The target is a bacterial C4-type zinc ribbon domain-containing protein, possibly just one domain of it.

Target sequence: MKGKMNPQVTILLKLHKLEKNGNGVGKVKDFRSLEKHLDPTLLKRYQKLKERKGTAVAVLENGVCSGCQMVYPDSHEMLRYKNFIRTCEYCGRLLVVTERASKTSVA

Starting binder sequence: PRFPDFSSRGLSPDDRDQEYHLFVLNAPVEVLRDPRFLRAMLRHLRRGMSPRAFRAAVRSVRRRLQ

Predicted complex (target, then binder):
Amino acid sequence: MKGKMNPQVTILLKLHKLEKNGNGVGKVKDFRSLEKHLDPTLLKRYQKLKERKGTAVAVLENGVCSGCQMVYPDSHEMLRYKNFIRTCEYCGRLLVVTERASKTSVA
Amino acid sequence: PRFPDFSSRGLSPDDRDQEYHLFVLNAPVEVLRDPRFLRAMLRHLRRGMSPRAFRAAVRSVRRRLQ
């Protein structure tokens, strides 16, 4: 009944995909169309991170932040809440932990 | 506890304000409507939250409750 994903998370995941496919100049319109839907305070943070680090969004892939490659063990508090926007403790990127990344229940 | 206390994490004031804003974006609507959440936000403001960050958080709460 109330299982929809936070729209801000969805936007960040789409931005992450665009960042992975290249921050090419030909993608400016695609970035702008997604960025306009971000919470304004989140947008400022996104833009600052992109300027400073080249990419602003990371996902947790097999316990690893895709932005800085630091490892989070399975018991880490970072993995406790899915579909949340977090801050990576190591690189400061907007870190998203999705249901896919933790679909297998913690043993 | 039900509402996070970022003051004990050793975060800088700016980082605490950012984590509070992320909590507002992540929280279920039921939490945002709870009067205890408003009291927690006001307590954070009294403990040195930037007034600009406070207003930004309030605006985000309003957008989520629309």

All structures and binding effects here are computed predictions, not experimental measurements.

## Candidate 1

Q: On the binder's first helix, Leu22 packs against target Ile85 and Arg86, while Asn26 touches Phe84 and Ile85 and hydrogen-bonds to Ile85's backbone. True or false: Leu22Asn + Asn26Leu boosts predicted affinity.

A: False; predicted affinity drops. Asn22 takes over the backbone bond, and Leu26 touches target Asn6, Val9, Phe84 and Ile85. The binder shifts, gaining contacts with target Tyr81 and Glu89 but losing hydrogen bonds to Asp39 and Asn6, probably a poor trade. The start remains the running best.

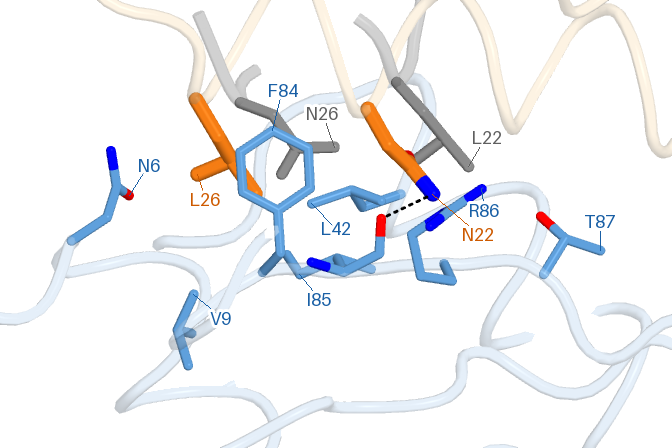
Leu22Asn + Asn26Leu near Phe84, Ile85 and Arg86, with old side chains gray, new ones orange and target residues blue. Each close-up shows one of several predicted models, with close polar atoms joined by dashes; only those that persist from model to model count as bonds in the text.

## Candidate 2

Q: Binder Phe23 (first helix) and Val31 (second helix) make no steady target contact. With Phe23Trp + Val31Glu, does the modelled hold change?

A: Yes, it improves, and this becomes the running best. Neither new residue steadily touches the target, so contacts don't explain the gain.

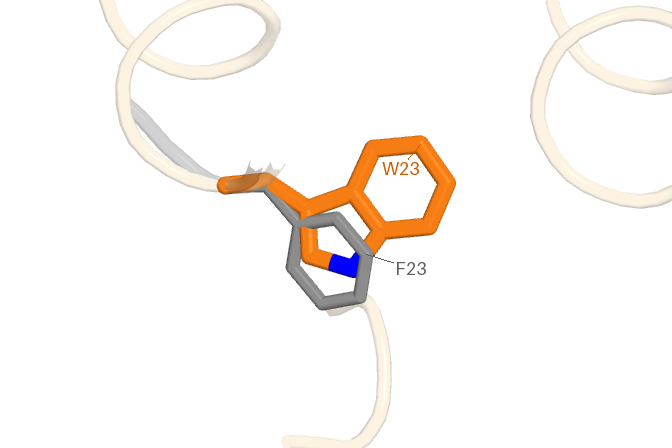
Phe23Trp, with no target residue close enough to draw.

## Candidate 3

Q: Arg64, on the binder's fourth helix, has no lasting target contact. Is Arg64Trp predicted to bind worse?

A: No, about equally. The ring rests on target Asn6 and Pro7, apparently adding little. Arg64 stays.

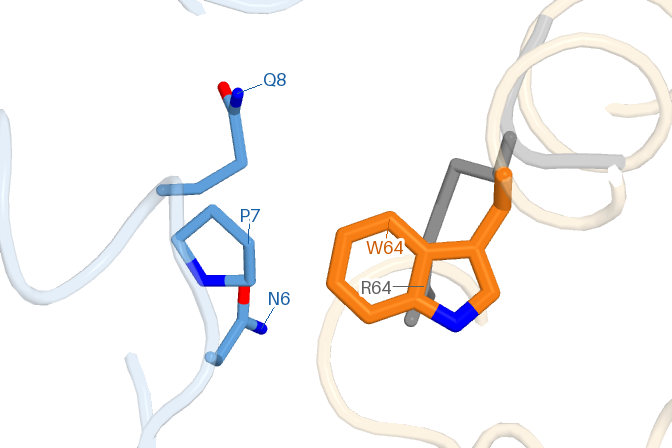
Arg64Trp beside target Asn6, Pro7 and Gln8.

## Candidate 4

Q: Binder Glu19, on the first helix, hydrogen-bonds to target Thr87. True or false: Glu19Gln raises predicted affinity.

A: True, predicted affinity rises, and Gln19 joins the running best. The bond persists, though binder Leu22 loses touch with target Arg86. A neutral amide may suit this spot because it costs less to strip of water than a charged group.

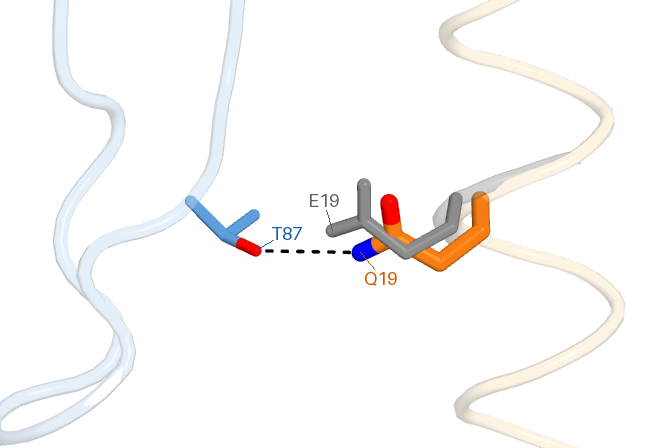
Glu19Gln beside target Thr87.

## Candidate 5

Q: Binder Leu25, on the first helix, packs against target Asp39 and Leu42 and makes a backbone hydrogen bond with Asn6. Does Leu25Gly alter the predicted hold?

A: Yes, it weakens sharply, and no reliable pose emerges. Glycine removes the hydrophobic side chain and may also loosen the helix. Leu25 stays.

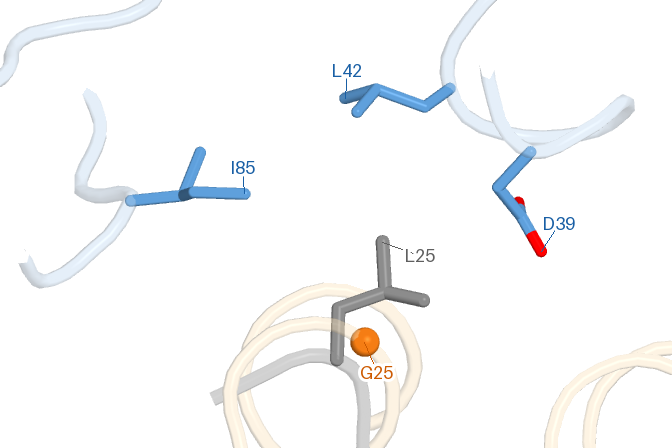
Leu25Gly laid onto the earlier pose, near target Asp39, Leu42 and Ile85.

## Candidate 6

Q: Binder Asn26 touches target Phe84 and bonds to Ile85's backbone; Arg63, on the fourth helix, leans on target Pro40. Is Asn26Ala + Arg63Leu expected to bind worse?

A: Yes, far worse, with the binder's placement uncertain. Alanine cannot make the amide's hydrogen bond, but either swap could be responsible. Both are dropped.

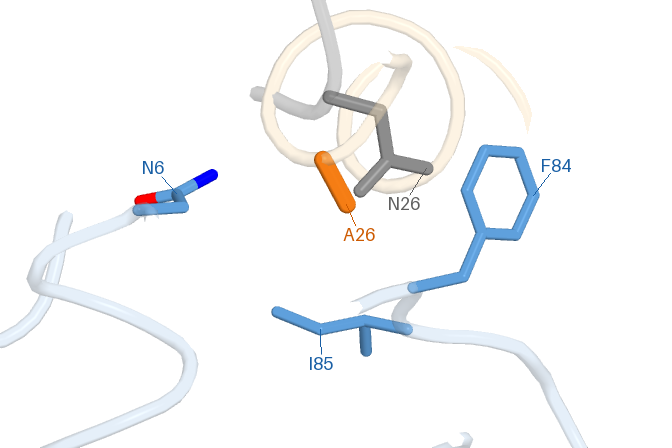
Asn26Ala near target Asn6, Phe84 and Ile85.

## Candidate 7

Q: Binder Trp23 has no steady partner on the target. True or false: going back with Trp23Phe improves predicted affinity.

A: False; predicted affinity plunges and the pose becomes uncertain. Trp23 stays, since it matters in this background, although contacts don't show why and the starting design docks with phenylalanine there.

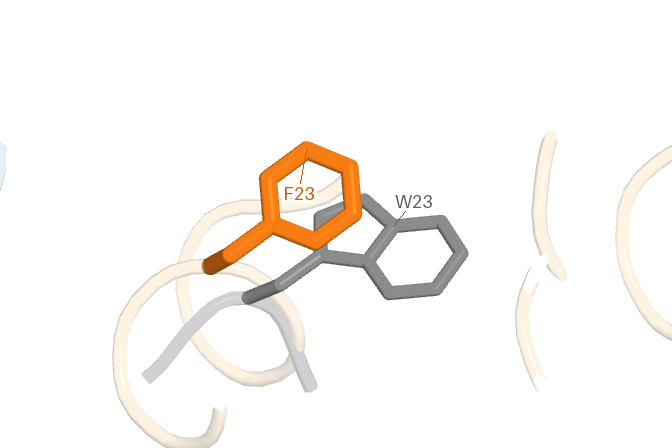
Trp23Phe, with no target residue within drawing range.

## Candidate 8

Q: Binder Asn26 lies against target Phe84 and Ile85, bonding to the latter's backbone. If we swap in Asn26Met, does the computed hold differ?

A: Yes, it is much weaker, with no dependable docking. Methionine offers packing but no amide, suggesting that the hydrogen bond matters. Asn26 stays.

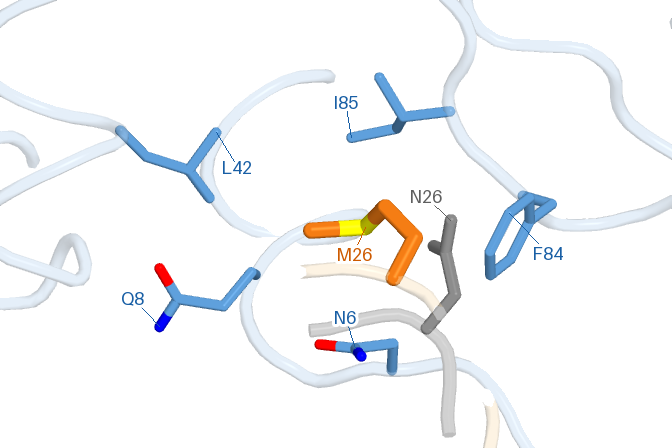
Asn26Met near target Asn6, Phe84 and Ile85.

## Candidate 9

Q: Binder Leu25 rests on target Asp39 and Leu42. Is Leu25Arg predicted to bind worse?

A: Yes, far worse, and no convincing complex forms. Despite the acidic Asp39 nearby, a long, charged side chain probably fits poorly against Leu42. The swap is discarded.

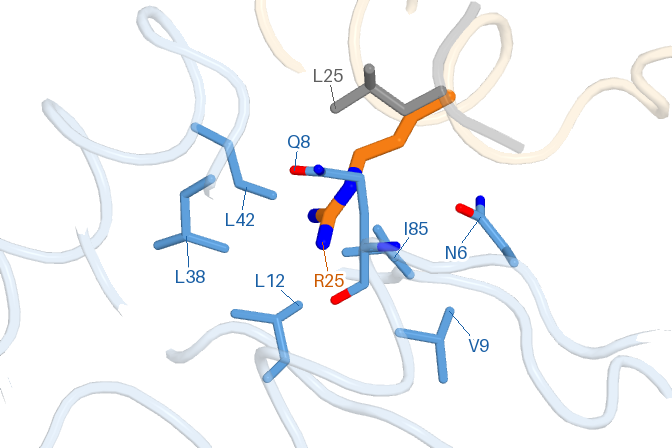
Leu25Arg overlaid on the earlier pose, near target Val9, Leu38, Leu42 and Ile85.

## Candidate 10

Q: Binder Asn26 bonds to the backbone of target Ile85, beside Phe84. True or false: Asn26Arg boosts predicted affinity.

A: False; predicted affinity falls steeply, leaving the pose unresolved. Arginine can donate hydrogen bonds, but is probably too long to replace this one. Asn26 is kept.

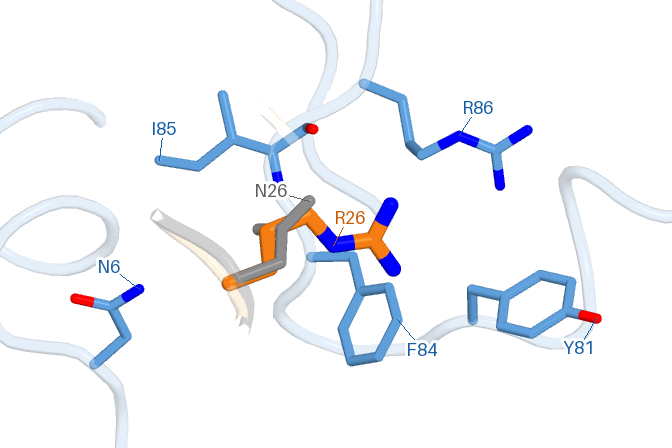
Asn26Arg placed on the earlier pose, near target Phe84, Ile85 and Arg86.

## Candidate 11

Q: Binder Gln18, on the first helix, packs against target Arg45. With Gln18Phe, does the modelled hold change?

A: Yes, it strengthens, giving a new running best. The ring nestles among target Thr41, Leu42, Arg45, Thr87 and Leu94, likely filling a partly hydrophobic hollow between helix and strands. Binder Asp15 also gains a salt bridge to Arg45, His21 packs against Asp39, and Leu22 regains Arg86.

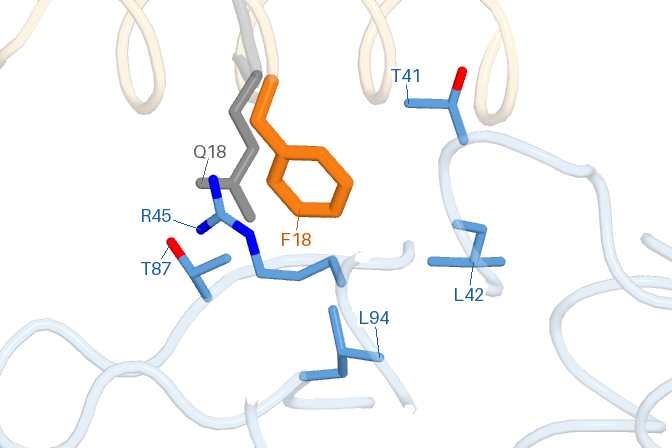
Gln18Phe among target Thr41, Leu42, Arg45, Thr87 and Leu94.

## Candidate 12

Q: Binder Phe18 occupies that hollow beside target Arg45. Is Phe18Glu expected to bind worse?

A: Yes, much worse. Glu18 forms a salt bridge with Arg45, but the ring's packing disappears, along with binder Asp15's bridge and His21's packing on Asp39. Filling the hollow seems to matter more than pairing charges, and Phe18 stays.

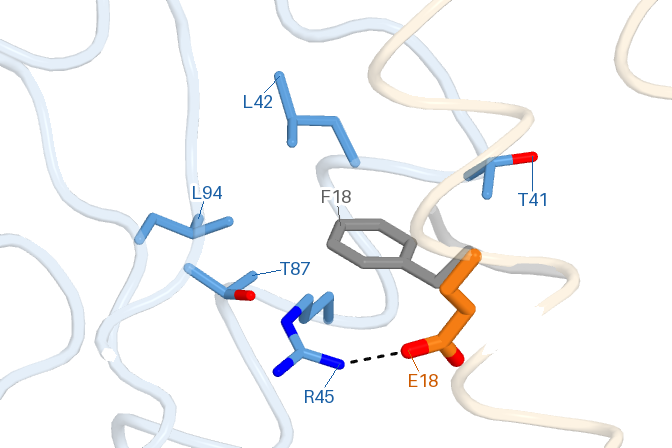
Phe18Glu near target Leu42, Arg45 and Leu94.

## Candidate 13

Q: Binder Leu25 contacts target Asn6, Asp39 and Leu42. True or false: Leu25Tyr raises predicted affinity.

A: False; predicted affinity goes down. Tyr25 keeps those contacts, reaches Ile85 and hydrogen-bonds to Asp39, but binder His21 loses its own bond and packing there. The larger ring may displace a useful neighbour, so Leu25 remains.

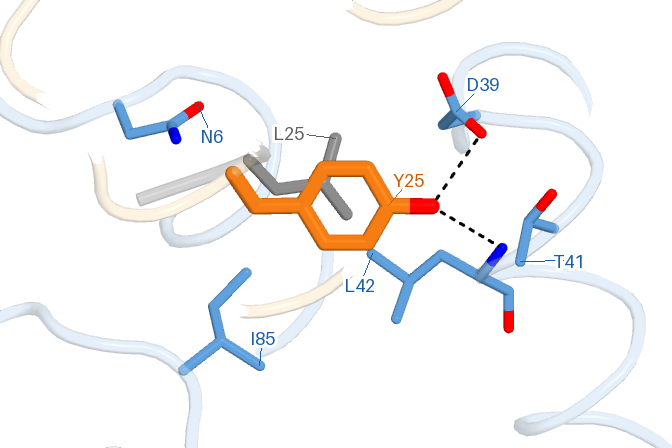
Leu25Tyr near target Asn6, Asp39, Leu42 and Ile85.

## Candidate 14

Q: Binder Asn26 touches target Phe84 and bonds to Ile85's backbone. If we swap in Asn26Leu alone, does the predicted hold differ?

A: Yes, it loses a great deal. Leu26 packs against target Asn6, Phe84 and Ile85 without the hydrogen bond, and binder Phe18 slips off Thr87. Packing apparently cannot replace that bond. Asn26 stays.

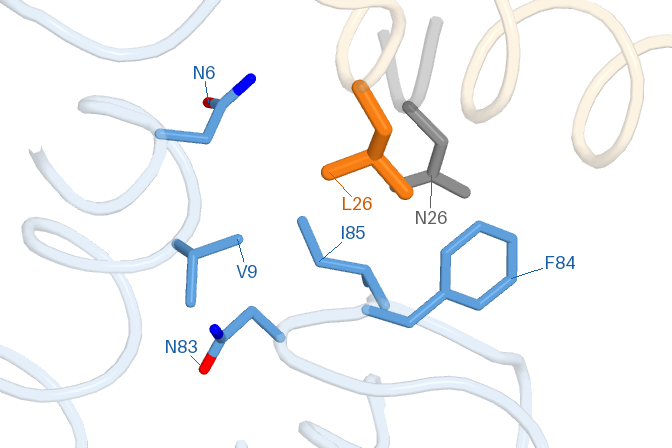
Asn26Leu beside target Asn6, Phe84 and Ile85.

## Candidate 15

Q: Ala56, on the binder's fourth helix, only grazes target Thr41. Is Ala56His predicted to bind worse?

A: Yes, worse. Histidine also just brushes Thr41, so the contacts leave the loss unexplained. Ala56 is kept.

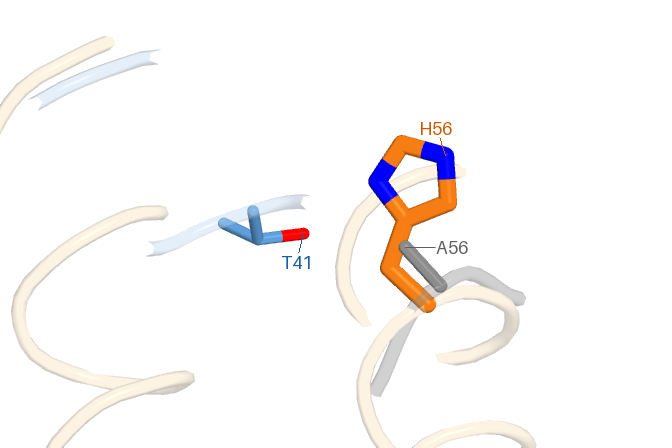
Ala56His near target Thr41.

## Candidate 16

Q: Binder Leu25 sits against target Asp39 and Leu42. True or false: Leu25Asp improves predicted affinity.

A: False; predicted affinity drops heavily, with no trustworthy pose. Aspartate likely repels Asp39 and gives Leu42 little to pack against. The swap is rejected.

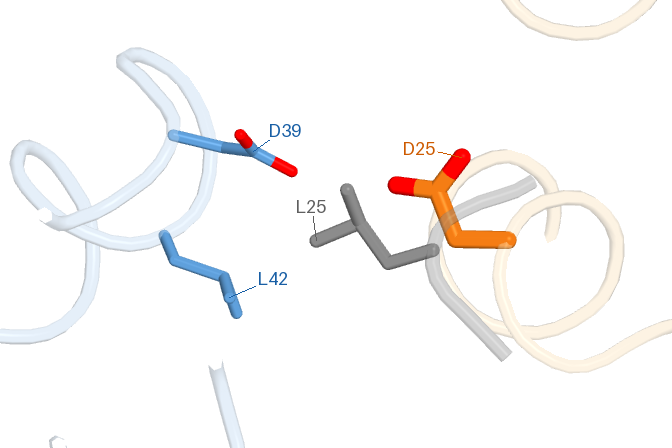
Leu25Asp near target Asp39 and Leu42.

## Candidate 17

Q: On the binder's first helix, His21 bonds to target Asp39 and touches Thr41, while Leu22 lies on Ile85 and Arg86. Does His21Lys + Leu22Phe change the computed hold?

A: Yes, it is far weaker, and the binder finds no clear position. Lysine may miss histidine's bonding geometry, or phenylalanine may crowd Ile85. Neither is isolated, and neither is kept.

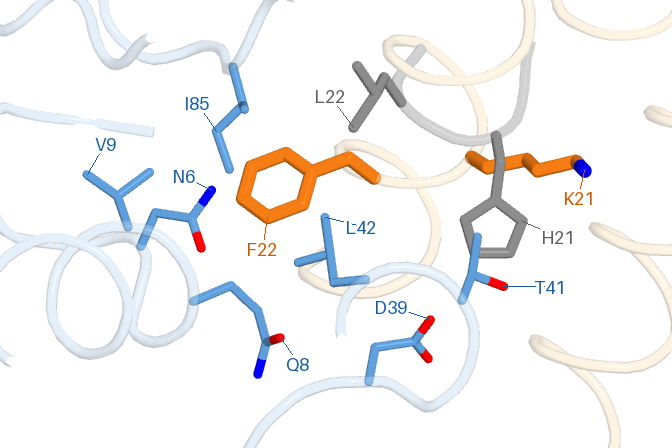
His21Lys + Leu22Phe near target Asp39, Thr41 and Ile85.

## Candidate 18

Q: Binder Leu22 packs against target Ile85 and Arg86; Arg63 touches Pro40 and now salt-bridges to Asp39. Is Leu22His + Arg63Lys expected to bind worse?

A: Yes, far worse, and the docking is unreliable. Histidine is more polar than leucine, and lysine lacks arginine's forked tip; either could matter. Both are dropped.

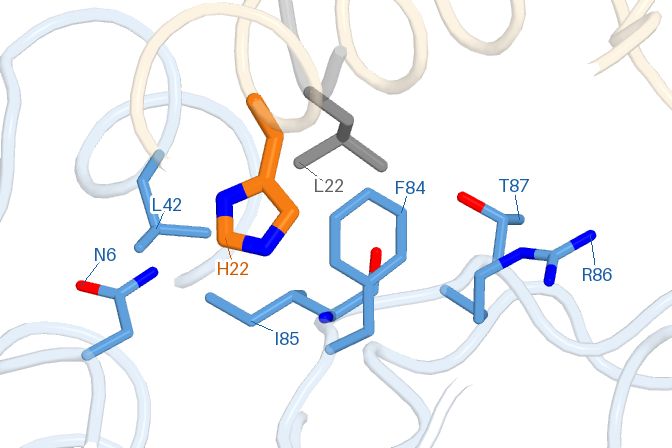
Leu22His near target Ile85, Arg86 and Thr87.

## Candidate 19

Q: Binder Ala56 makes only faint contact with target Thr41. True or false: Ala56Arg boosts predicted affinity.

A: False; predicted affinity stays about level. Arginine likewise skims Thr41, so bulk alone seems not to explain histidine's loss. Ala56 stays.

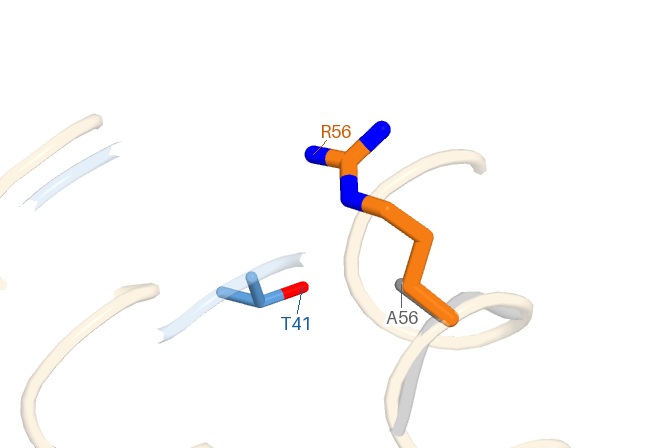
Ala56Arg near target Thr41.

## What this target wants

The best design is candidate 11, carrying Gln18Phe + Glu19Gln + Phe23Trp + Val31Glu. It is predicted to bind far better than the start, with a confidently modelled interface.

Final binder sequence: PRFPDFSSRGLSPDDRDFQYHLWVLNAPVEELRDPRFLRAMLRHLRRGMSPRAFRAAVRSVRRRLQ

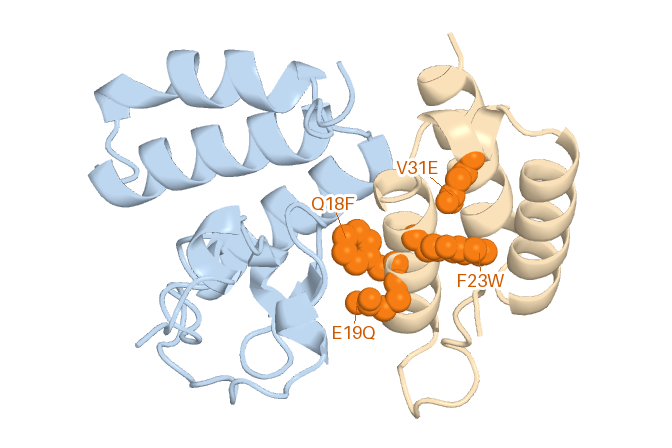
The final complex, with the target pale blue, the binder pale orange and side chains changed from the start as orange spheres.

The predictions favor an interface carried mainly by the binder's first helix: an aromatic ring at 18 near target Leu42, Arg45 and Leu94, a neutral amide at 19 for Thr87, leucine at 25 against Leu42, and asparagine at 26 for Ile85's backbone. They also favor Trp23, for reasons the contacts don't reveal; Glu31 is never tested alone.

In the model, binder Asp15 pairs with target Arg45, Leu22 covers Ile85 and Arg86, and His21, Ser60 and Arg63 bond to Asp39. These look worth keeping, though no single swap tests them.

The predictions disfavor glutamate at 18, glycine, charge or a bulky ring at 25, and every replacement tried at 26. Larger side chains at 56 and 64 bring no predicted gain, and new contacts seem a poor bargain when they cost established hydrogen bonds.